The starting design is a 91-residue minibinder that lies against its target with its second and third helices and the loop between them. The target is a surface-adhesin protein E-like domain-containing protein from unclassified Betaproteobacteria, and the sequence used may be a single domain of it. All structures and binding outcomes described here come from calculation, and none has been measured.

Target sequence: MMVIVYESDEFTEYLDYETIKMSEDFNIFQVEEIVDFKTPKKLSSDKNYYSMRVTAQYDLQKKLRKSTSKLACSDSMGGGTVLLQDDTKSDWEEIISNSNSDKKFELLVRNKKIQNK

Starting binder sequence: MVDLDKLRSVDDLDRDNPEFLDALAERVAEKADERGVAFDDYVEEQFIIVLDDYLRKRGVLRDFPDVAAVFSNEQISILIERFKARLRELR

Here is the predicted structure of the unmutated complex.
Amino acid sequence: MMVIVYESDEFTEYLDYETIKMSEDFNIFQVEEIVDFKTPKKLSSDKNYYSMRVTAQYDLQKKLRKSTSKLACSDSMGGGTVLLQDDTKSDWEEIISNSNSDKKFELLVRNKKIQNK
Amino acid sequence: MVDLDKLRSVDDLDRDNPEFLDALAERVAEKADERGVAFDDYVEEQFIIVLDDYLRKRGVLRDFPDVAAVFSNEQISILIERFKARLRELR
């Protein structure tokens, strides 16, 4: 199930709830995020990408996020072929209140509460 | 806090950060050397990743998921071509 996080004239961002994975202590969540562009975006001189699929981890106790993988995809909604893959892991970063990352964080916290019920 | 308004055009970027493309080229050259590949081939594969990492570490991207939220396709095209020209000068 794709849940909308943010929408602008340039892109719509989703969480893919079917990809949610939790650590044993339920404090670390991993999820795939989709950035679906409304127009194709330039990747190189002769290539465009239509969406991105980002694998991110969230520390729900410390309120931190990091990305572990980013894919530039040839079709909408993270579909088609992978045109570029970046497996560079970021550092853990604080989630700023009222940011898009904060919206994703709150959705994951709500998901945790439902699963623990 | 870095304001995205400072990055409205490639010309503004060069004016405000005159060594930007040189620093980016040096970072790409380091990565290309680590992988043993030619600069021109590496640029077409990795420019967006290196640019994203560079801008994100300087706080320019903030919470945006990608450089495409900051730069238009025209701006990216100009950056790629200027970057290729700078790489040829370094080699």
């Amino acid at each position: 199930m794709m849940v909308i996080v943010y929408e602008s004239d340039e892109f719509t961002e989703y969480l893919d709830y079917e990809t949610i994975k939790m650590s044993e202590d339920f404090n670390i969540f991993q999820v795939e995020e989709i950035v679906d562009f409304k127009t194709p975006k330039k990747l190189s001189s002769d290539k465009n990408y239509y969406s991105m699929r980002v694998t991110a981890q969230y520390d729900l106790q410390k309120k931190l996020r990091k990305s572990t993988s980013k894919l530039a995809c040839s079709d909408s909604m993270g579909g088609g072929t992978v045109l570029l893959q970046d497996d560079t892991k970021s550092d853990w970063e604080e989630i700023i209140s009222n940011s898009n990352s904060d919206k994703k964080f709150e959705l994951l916290v709500r998901n945790k509460k439902i699963q623990n019920k | 806090m870095v304001d995205l308004d400072k990055l409205r055009s490639v010309d503004d970027l060069d004016r405000d950060n005159p060594e930007f493309l040189d620093a980016l080229a040096e970072r790409v050259a380091e990565k290309a050397d680590e992988r043993g590949v030619a600069f021109d081939d590496y640029v077409e594969e990795q420019f967006i990743i290196v640019l994203d990492d560079y801008l994100r570490k300087r706080g320019v991207l903030r919470d945006f998921p990608d450089v495409a939220a900051v730069f238009s396709n025209e701006q990216i095209s100009i950056l790629i071509e200027r970057f290729k020209a700078r790489l040829r000068e370094l080699r």

From the binder's second helix, Glu44, Ile48 and Ile49 meet the target around Leu43, Ser44 and Leu84, while Asp52 pairs with target Lys70. In the binder's loop, Asp63 reaches target Ser99 to Ser101, and Pro65 and Asp66 rest on a largely hydrophobic surface that includes target Phe11 and Phe37. The third helix runs along target Pro40 to Ser44. Each candidate mutates the working design, meaning the best binder so far, and is compared with it.

The first candidate combines Ile48Met and Glu81Met and is predicted to destabilize the complex. Binder Ile48, in the second helix, packs against target Leu43, whereas Glu81, in the third, has no steady contact. The mutant cannot be placed on the target with confidence. A flexible methionine may fit the leucine less snugly than isoleucine does, but the two mutations cannot be judged separately.

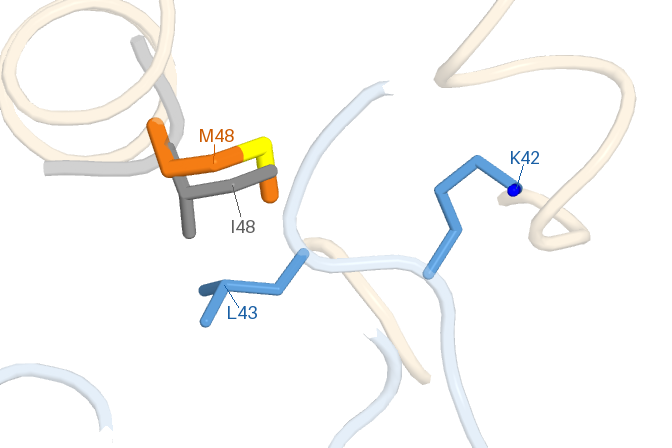
Ile48Met near target Lys42 and Leu43, with the variant laid onto the earlier pose, the old side chain in gray, the new one in orange and target residues in blue. Only one of the repeated predictions is pictured each time, with dashes for its possible hydrogen bonds; the discussion ignores those that don't recur across predictions.

Asp63Glu with Ile80Phe is disfavored by the calculation. Binder Asp63 hydrogen-bonds to the backbone of target Asn100 and Ser101 and to the serine side chain, and Ile80, in the third helix, rests on target Ser44. Glutamate keeps the charge but reaches farther, and phenylalanine adds a rigid ring. Either could spoil the fit, and no reliable pose emerges to show which.

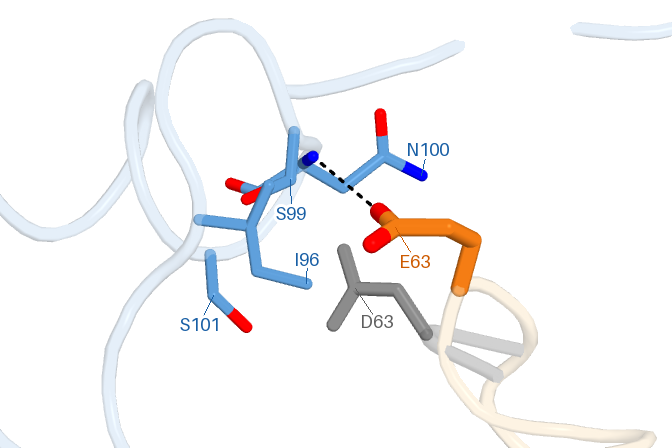
Asp63Glu beside target Ile96, Ser99, Asn100 and Ser101.

Glu44Val together with Asn73Leu is predicted to destabilize the complex strongly. Binder Glu44 hydrogen-bonds to target Ser45, and Asn73, in the third helix, to the backbone of target Pro40 and Lys42. Neither replacement side chain can form such bonds, which plausibly explains the large loss and the uncertain placement of the mutant.

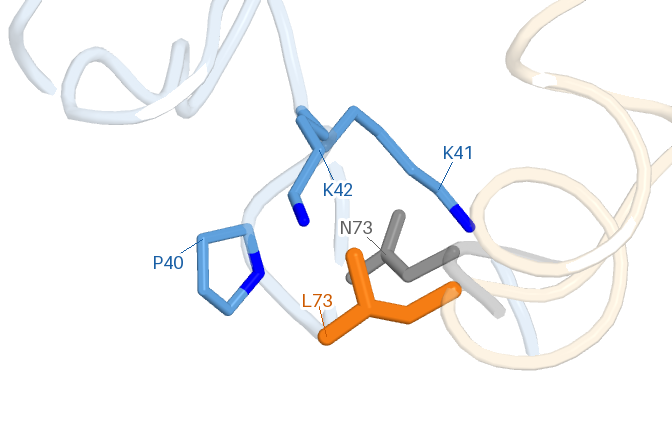
Asn73Leu beside target Pro40, Lys41 and Lys42.

Asp66Thr leaves the predicted stability essentially unchanged. In the binder's loop, aspartate touches target Phe37, Tyr49 and Met52 and hydrogen-bonds to the tyrosine. Threonine keeps the packing on Phe37 and Met52 but loses Tyr49, so that hydrogen bond appears dispensable. With nothing gained, the starting sequence remains the working design.

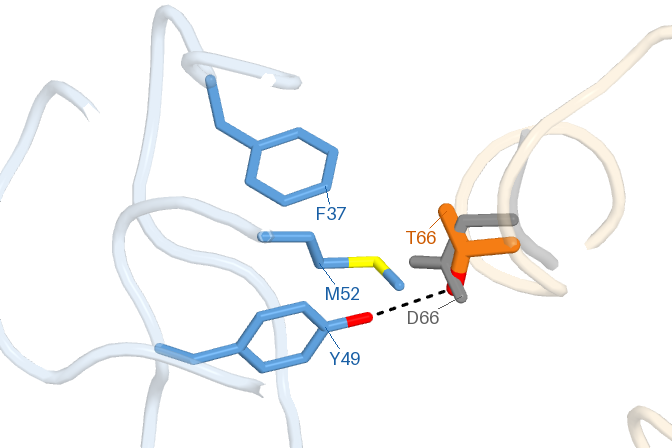
Asp66Thr among target Phe37, Tyr49 and Met52.

The calculation disfavors the pairing of Glu45Ile and Asp63Tyr. Binder Glu45, in the second helix, only grazes target Leu84, while Asp63 has close polar contacts with target Asn100 and Ser101. A bulky tyrosine is unlikely to reproduce these, although the unresolved pose leaves the isoleucine's share unknown.

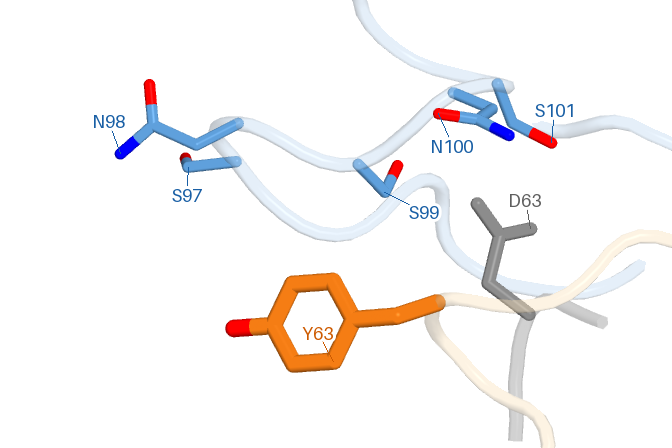
Asp63Tyr along target Ser97 to Ser101.

For Asp63His with Asn73Glu, the prediction is a large destabilization. Both binder positions originally hydrogen-bond to target backbone, at Asn100 and Ser101 and at Pro40 and Lys42 respectively. The replacements are polar, but they differ in reach and in their arrangement of donors and acceptors. Disturbing both sites at once may be why no dependable pose is found.

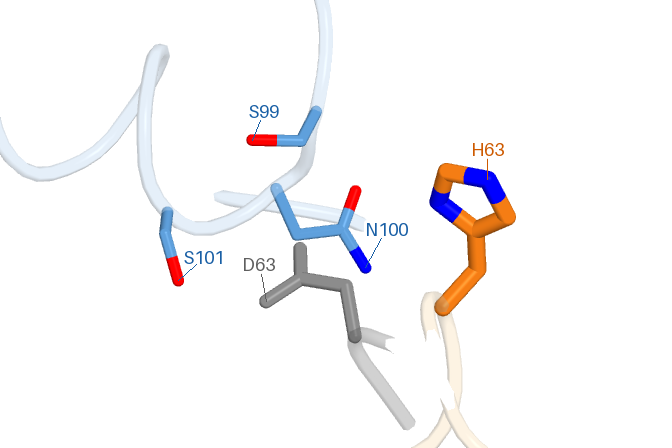
Asp63His near target Ser99, Asn100 and Ser101, with the variant laid onto the earlier pose.

Glu44Val combined with Asp63Met is predicted to destabilize the complex. Nonpolar side chains replace the binder carboxylates that meet target Ser45 and Ser101, probably forfeiting their hydrogen bonds, and the binding mode becomes uncertain. The loss is smaller than when Glu44Val accompanies Asn73Leu, which suggests that position 73 is especially sensitive.

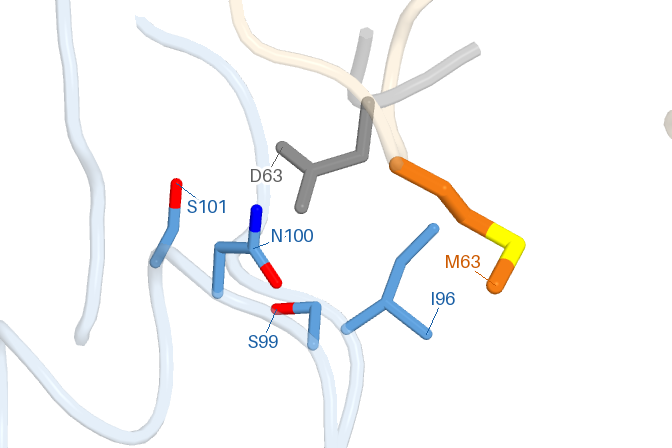
Asp63Met beside target Ile96, Ser99, Asn100 and Ser101.

A candidate carrying Glu45Gln and Ser77Val is disfavored by the calculation. Glutamine removes a charge from a binder residue that scarcely reaches target Leu84. Valine puts a branched side chain, less suited to a helix, where binder Ser77 lies against target Lys42. The original contacts are modest and the new ones cannot be established, so the cause is unclear.

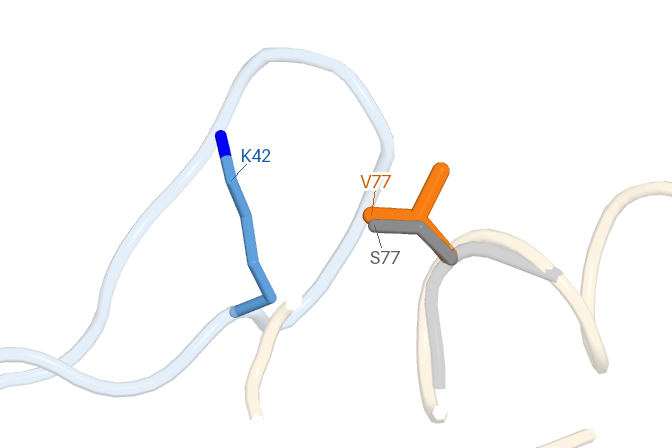
Ser77Val next to target Lys42.

Asp52Leu, on its own, is predicted to destabilize the complex. The binder's aspartate, in the second helix, forms a salt bridge with target Lys70. Leucine has a similar branching shape but no charge, and the mutant has no well-defined pose. The likely inference is that this lysine needs an acidic partner, particularly with binder Arg56 also nearby.

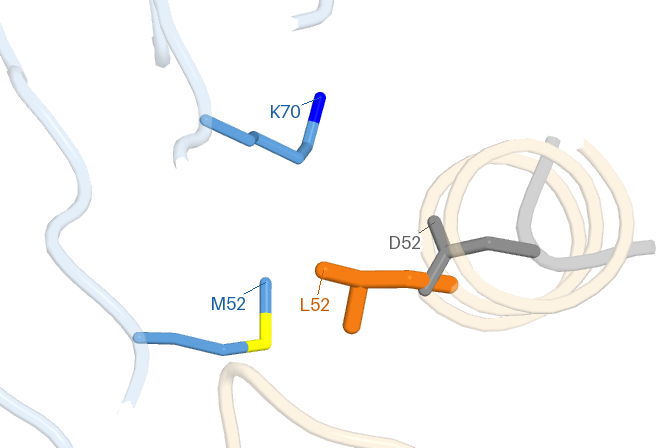
Asp52Leu near target Met52 and Lys70.

Ile49Arg is about neutral in the calculation. Arginine preserves the binder isoleucine's packing against target Leu84 and Asp86, but brings a positive charge close to target Lys70. Elsewhere, binder Ala69 gains contact with target Phe11, and binder Asp66 loses its packing on target Tyr49. The arginine's aliphatic stem seems an adequate substitute for isoleucine, but the mutation is not carried forward.

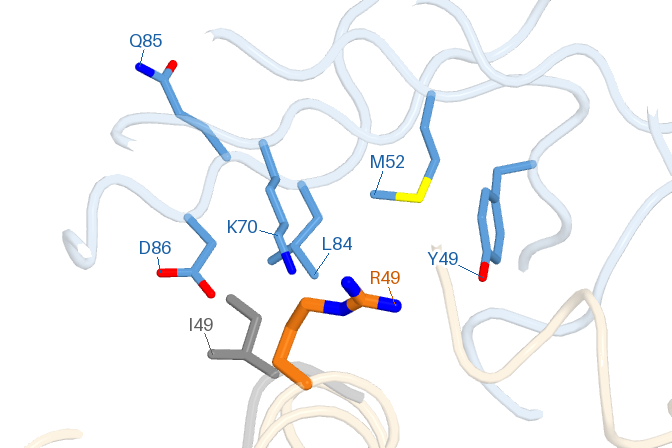
Ile49Arg with nearby target residues including Lys70, Leu84 and Asp86.

The single mutation Asp63Ser is disfavored by the calculation. Serine can hydrogen-bond, but it is shorter than the binder's aspartate and uncharged, and the model no longer settles on a pose. Target Asn100 and Ser101 lie in a helical segment whose backbone may suit a carboxylate at just this reach. That reading also fits the paired candidates with glutamate, tyrosine, histidine or methionine here.

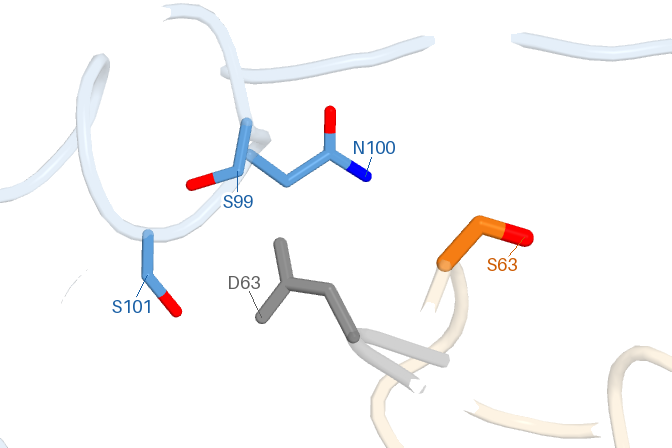
Asp63Ser near target Ser99, Asn100 and Ser101, with the variant laid onto the earlier pose.

With Ile80Ala, the complex is predicted to be destabilized. Cutting the binder side chain back to a methyl group presumably removes its packing on target Ser44, though the mutant's placement is too uncertain to confirm this. The position seems to need some nonpolar bulk, even opposite a small polar residue.

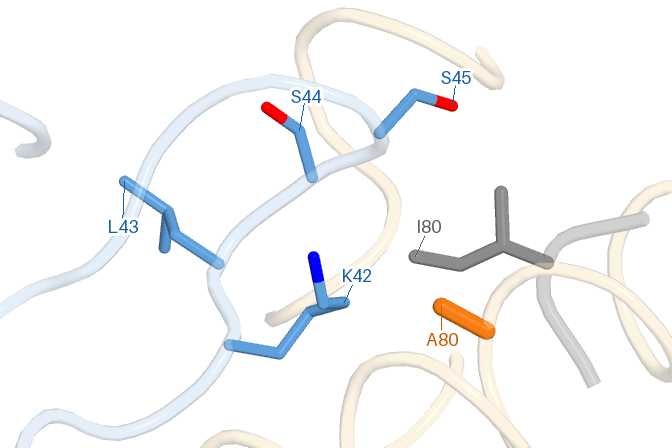
Ile80Ala near target Lys42 to Ser45, with the variant laid onto the earlier pose.

The calculation disfavors Ala68Phe. Binder Ala68, in the loop, sits against target Lys41. An aromatic ring could in principle lie along a lysine side chain, but no convincing pose results. There may simply be too little room between the loop and the target.

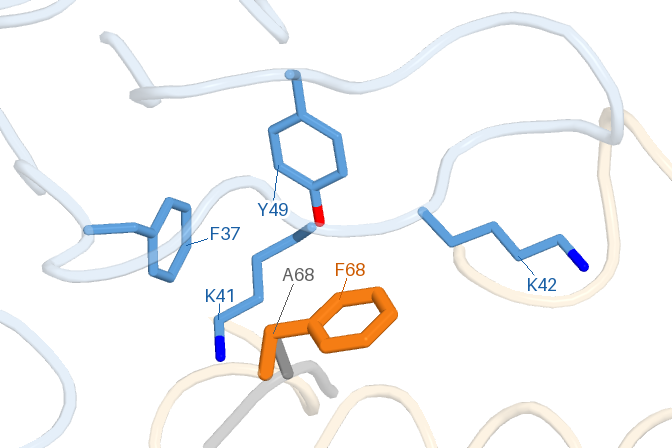
Ala68Phe among target Phe37, Lys41, Lys42 and Tyr49.

Asn73Asp is predicted to destabilize the complex severely. The binder side chain keeps nearly the same size and shape, yet its amide, which can donate hydrogen bonds, becomes a carboxylate, which cannot. The backbone of target Pro40 can only accept such a bond. Although the mutant's own contacts are undetermined, the result suggests that a donor matters more here than any attraction to target Lys41 and Lys42. Leucine and glutamate lack that donor too.

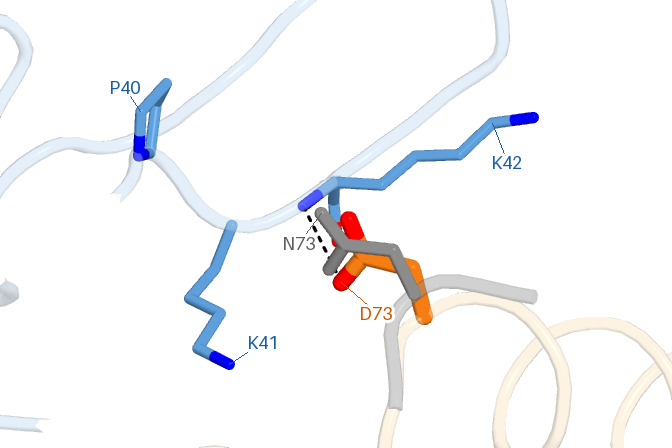
Asn73Asp beside target Pro40, Lys41 and Lys42.

Asn73Leu with Ser77Glu is strongly disfavored by the calculation. Leucine again removes the binder amide that meets target Pro40 and Lys42, and the pose is unreliable. Glutamate at binder position 77 might pair with Lys42, but any benefit is hidden. Loss of the asparagine could account for the outcome, so little is learned about the glutamate.

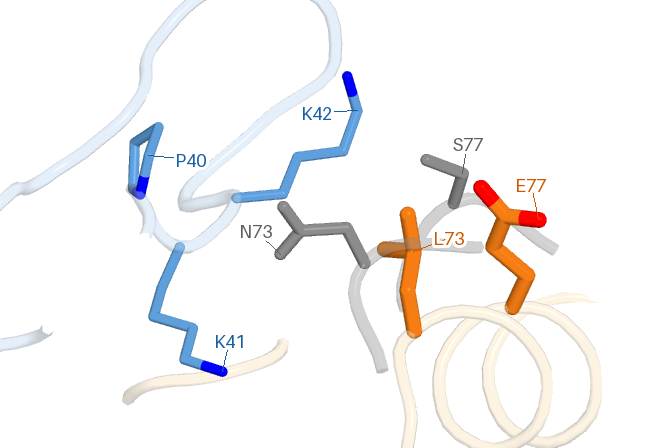
Asn73Leu and Ser77Glu alongside target Pro40, Lys41 and Lys42.

Ala69Val together with Ile80Met is predicted to stabilize the complex. In the binder's loop, Ala69 has no steady contact, whereas valine reaches target Phe11. Binder Met80 retains the packing on target Ser44. Added hydrophobic contact with the phenylalanine is a plausible source of the gain, as is a better fit of the flexible methionine, and neither mutation is tested alone. Both enter the working design.

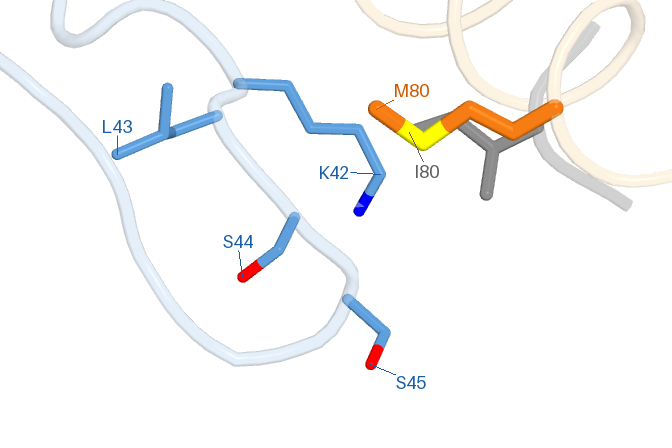
Ile80Met near target Lys42, Leu43, Ser44 and Ser45.

Lys31Trp is strongly favored by the calculation. The position lies in the binder's first helix, and neither lysine nor tryptophan makes steady contact with the target. The changes appear elsewhere, as binder Glu45 packs against target Leu43 and Leu84, and binder Val69 extends its contact to target Phe37. Tryptophan may firm up the binder's own fold and so adjust its binding face, but the contacts do not establish a mechanism. The mutation joins Val69 and Met80 in the working design.

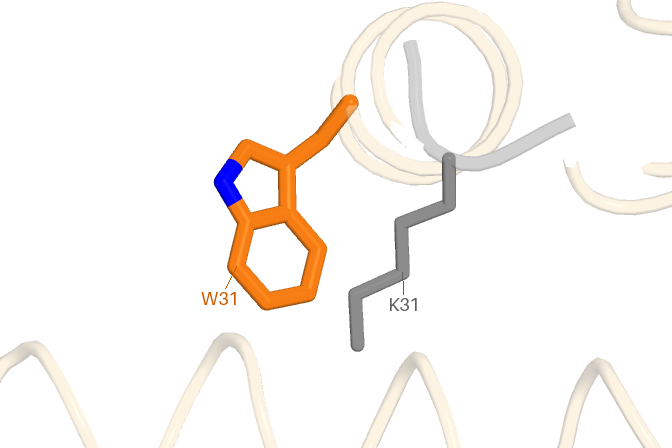
Lys31Trp, with the old binder laid onto the new pose and no target residue close enough to be drawn.

Phe64Pro is predicted to destabilize the complex. Binder Phe64, in the loop, has no steady target contact, and proline only brushes target Glu13, Asn100, Ser101 and Lys104. Binder Asp66 gains a salt bridge with target Lys70 but leaves target Phe37. Meanwhile, binder Asp63 loses its hydrogen bond to the backbone of target Asn100, and binder Pro65 slips off target Val35. A proline directly before Pro65 probably reshapes the loop at its neighbors' expense, and Phe64 is retained.

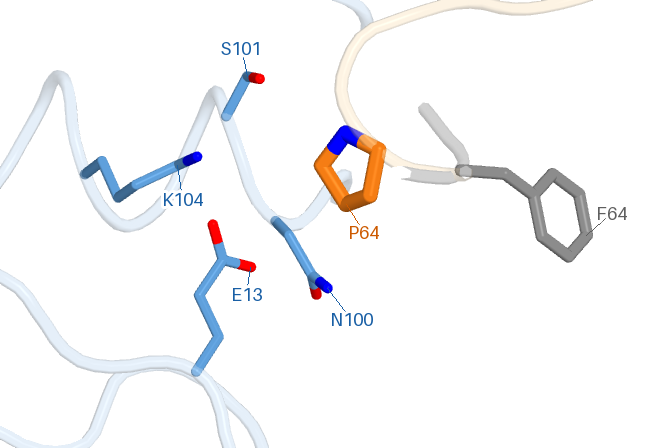
Phe64Pro near target Glu13, Asn100, Ser101 and Lys104.

The best design overall carries Lys31Trp, Ala69Val and Ile80Met. It is predicted to form a much more stable complex than the starting design, with a confidently modelled interface in which binder Glu45 also forms a salt bridge with target Lys47.

Final binder sequence: MVDLDKLRSVDDLDRDNPEFLDALAERVAEWADERGVAFDDYVEEQFIIVLDDYLRKRGVLRDFPDVAVVFSNEQISILMERFKARLRELR

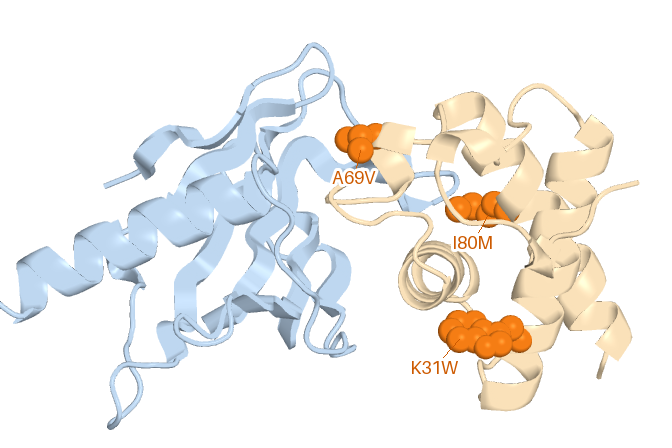
The whole final complex, with the target in pale blue, the binder in pale orange and the side chains that differ from the start as orange spheres.

Against this target, the predictions favor a binder that keeps its closely fitted polar contacts. The clearest need is for an amide at binder position 73, where asparagine meets the backbone of target Pro40 and Lys42. Aspartate is preferred at binder position 63, facing target Asn100 and Ser101, and at 52, opposite target Lys70. Binder Glu44 and Glu45 also contribute polar contacts, though they are only ever mutated in pairs with other positions.

Around these anchors, the predictions favor moderate nonpolar packing, with binder Val69 on target Phe11 and Phe37, Met80 on target Ser44, and Ile48 on target Leu43. Binder position 66 tolerates threonine and position 49 tolerates arginine, without gain. The calculation argues against removing the donor at binder position 73 or the charges at 52 and 63, and against a large ring at 68, alanine at 80 or proline at 64. It strongly favors tryptophan at binder position 31, which shows that a residue away from the interface can still shape how well the binder is predicted to fit.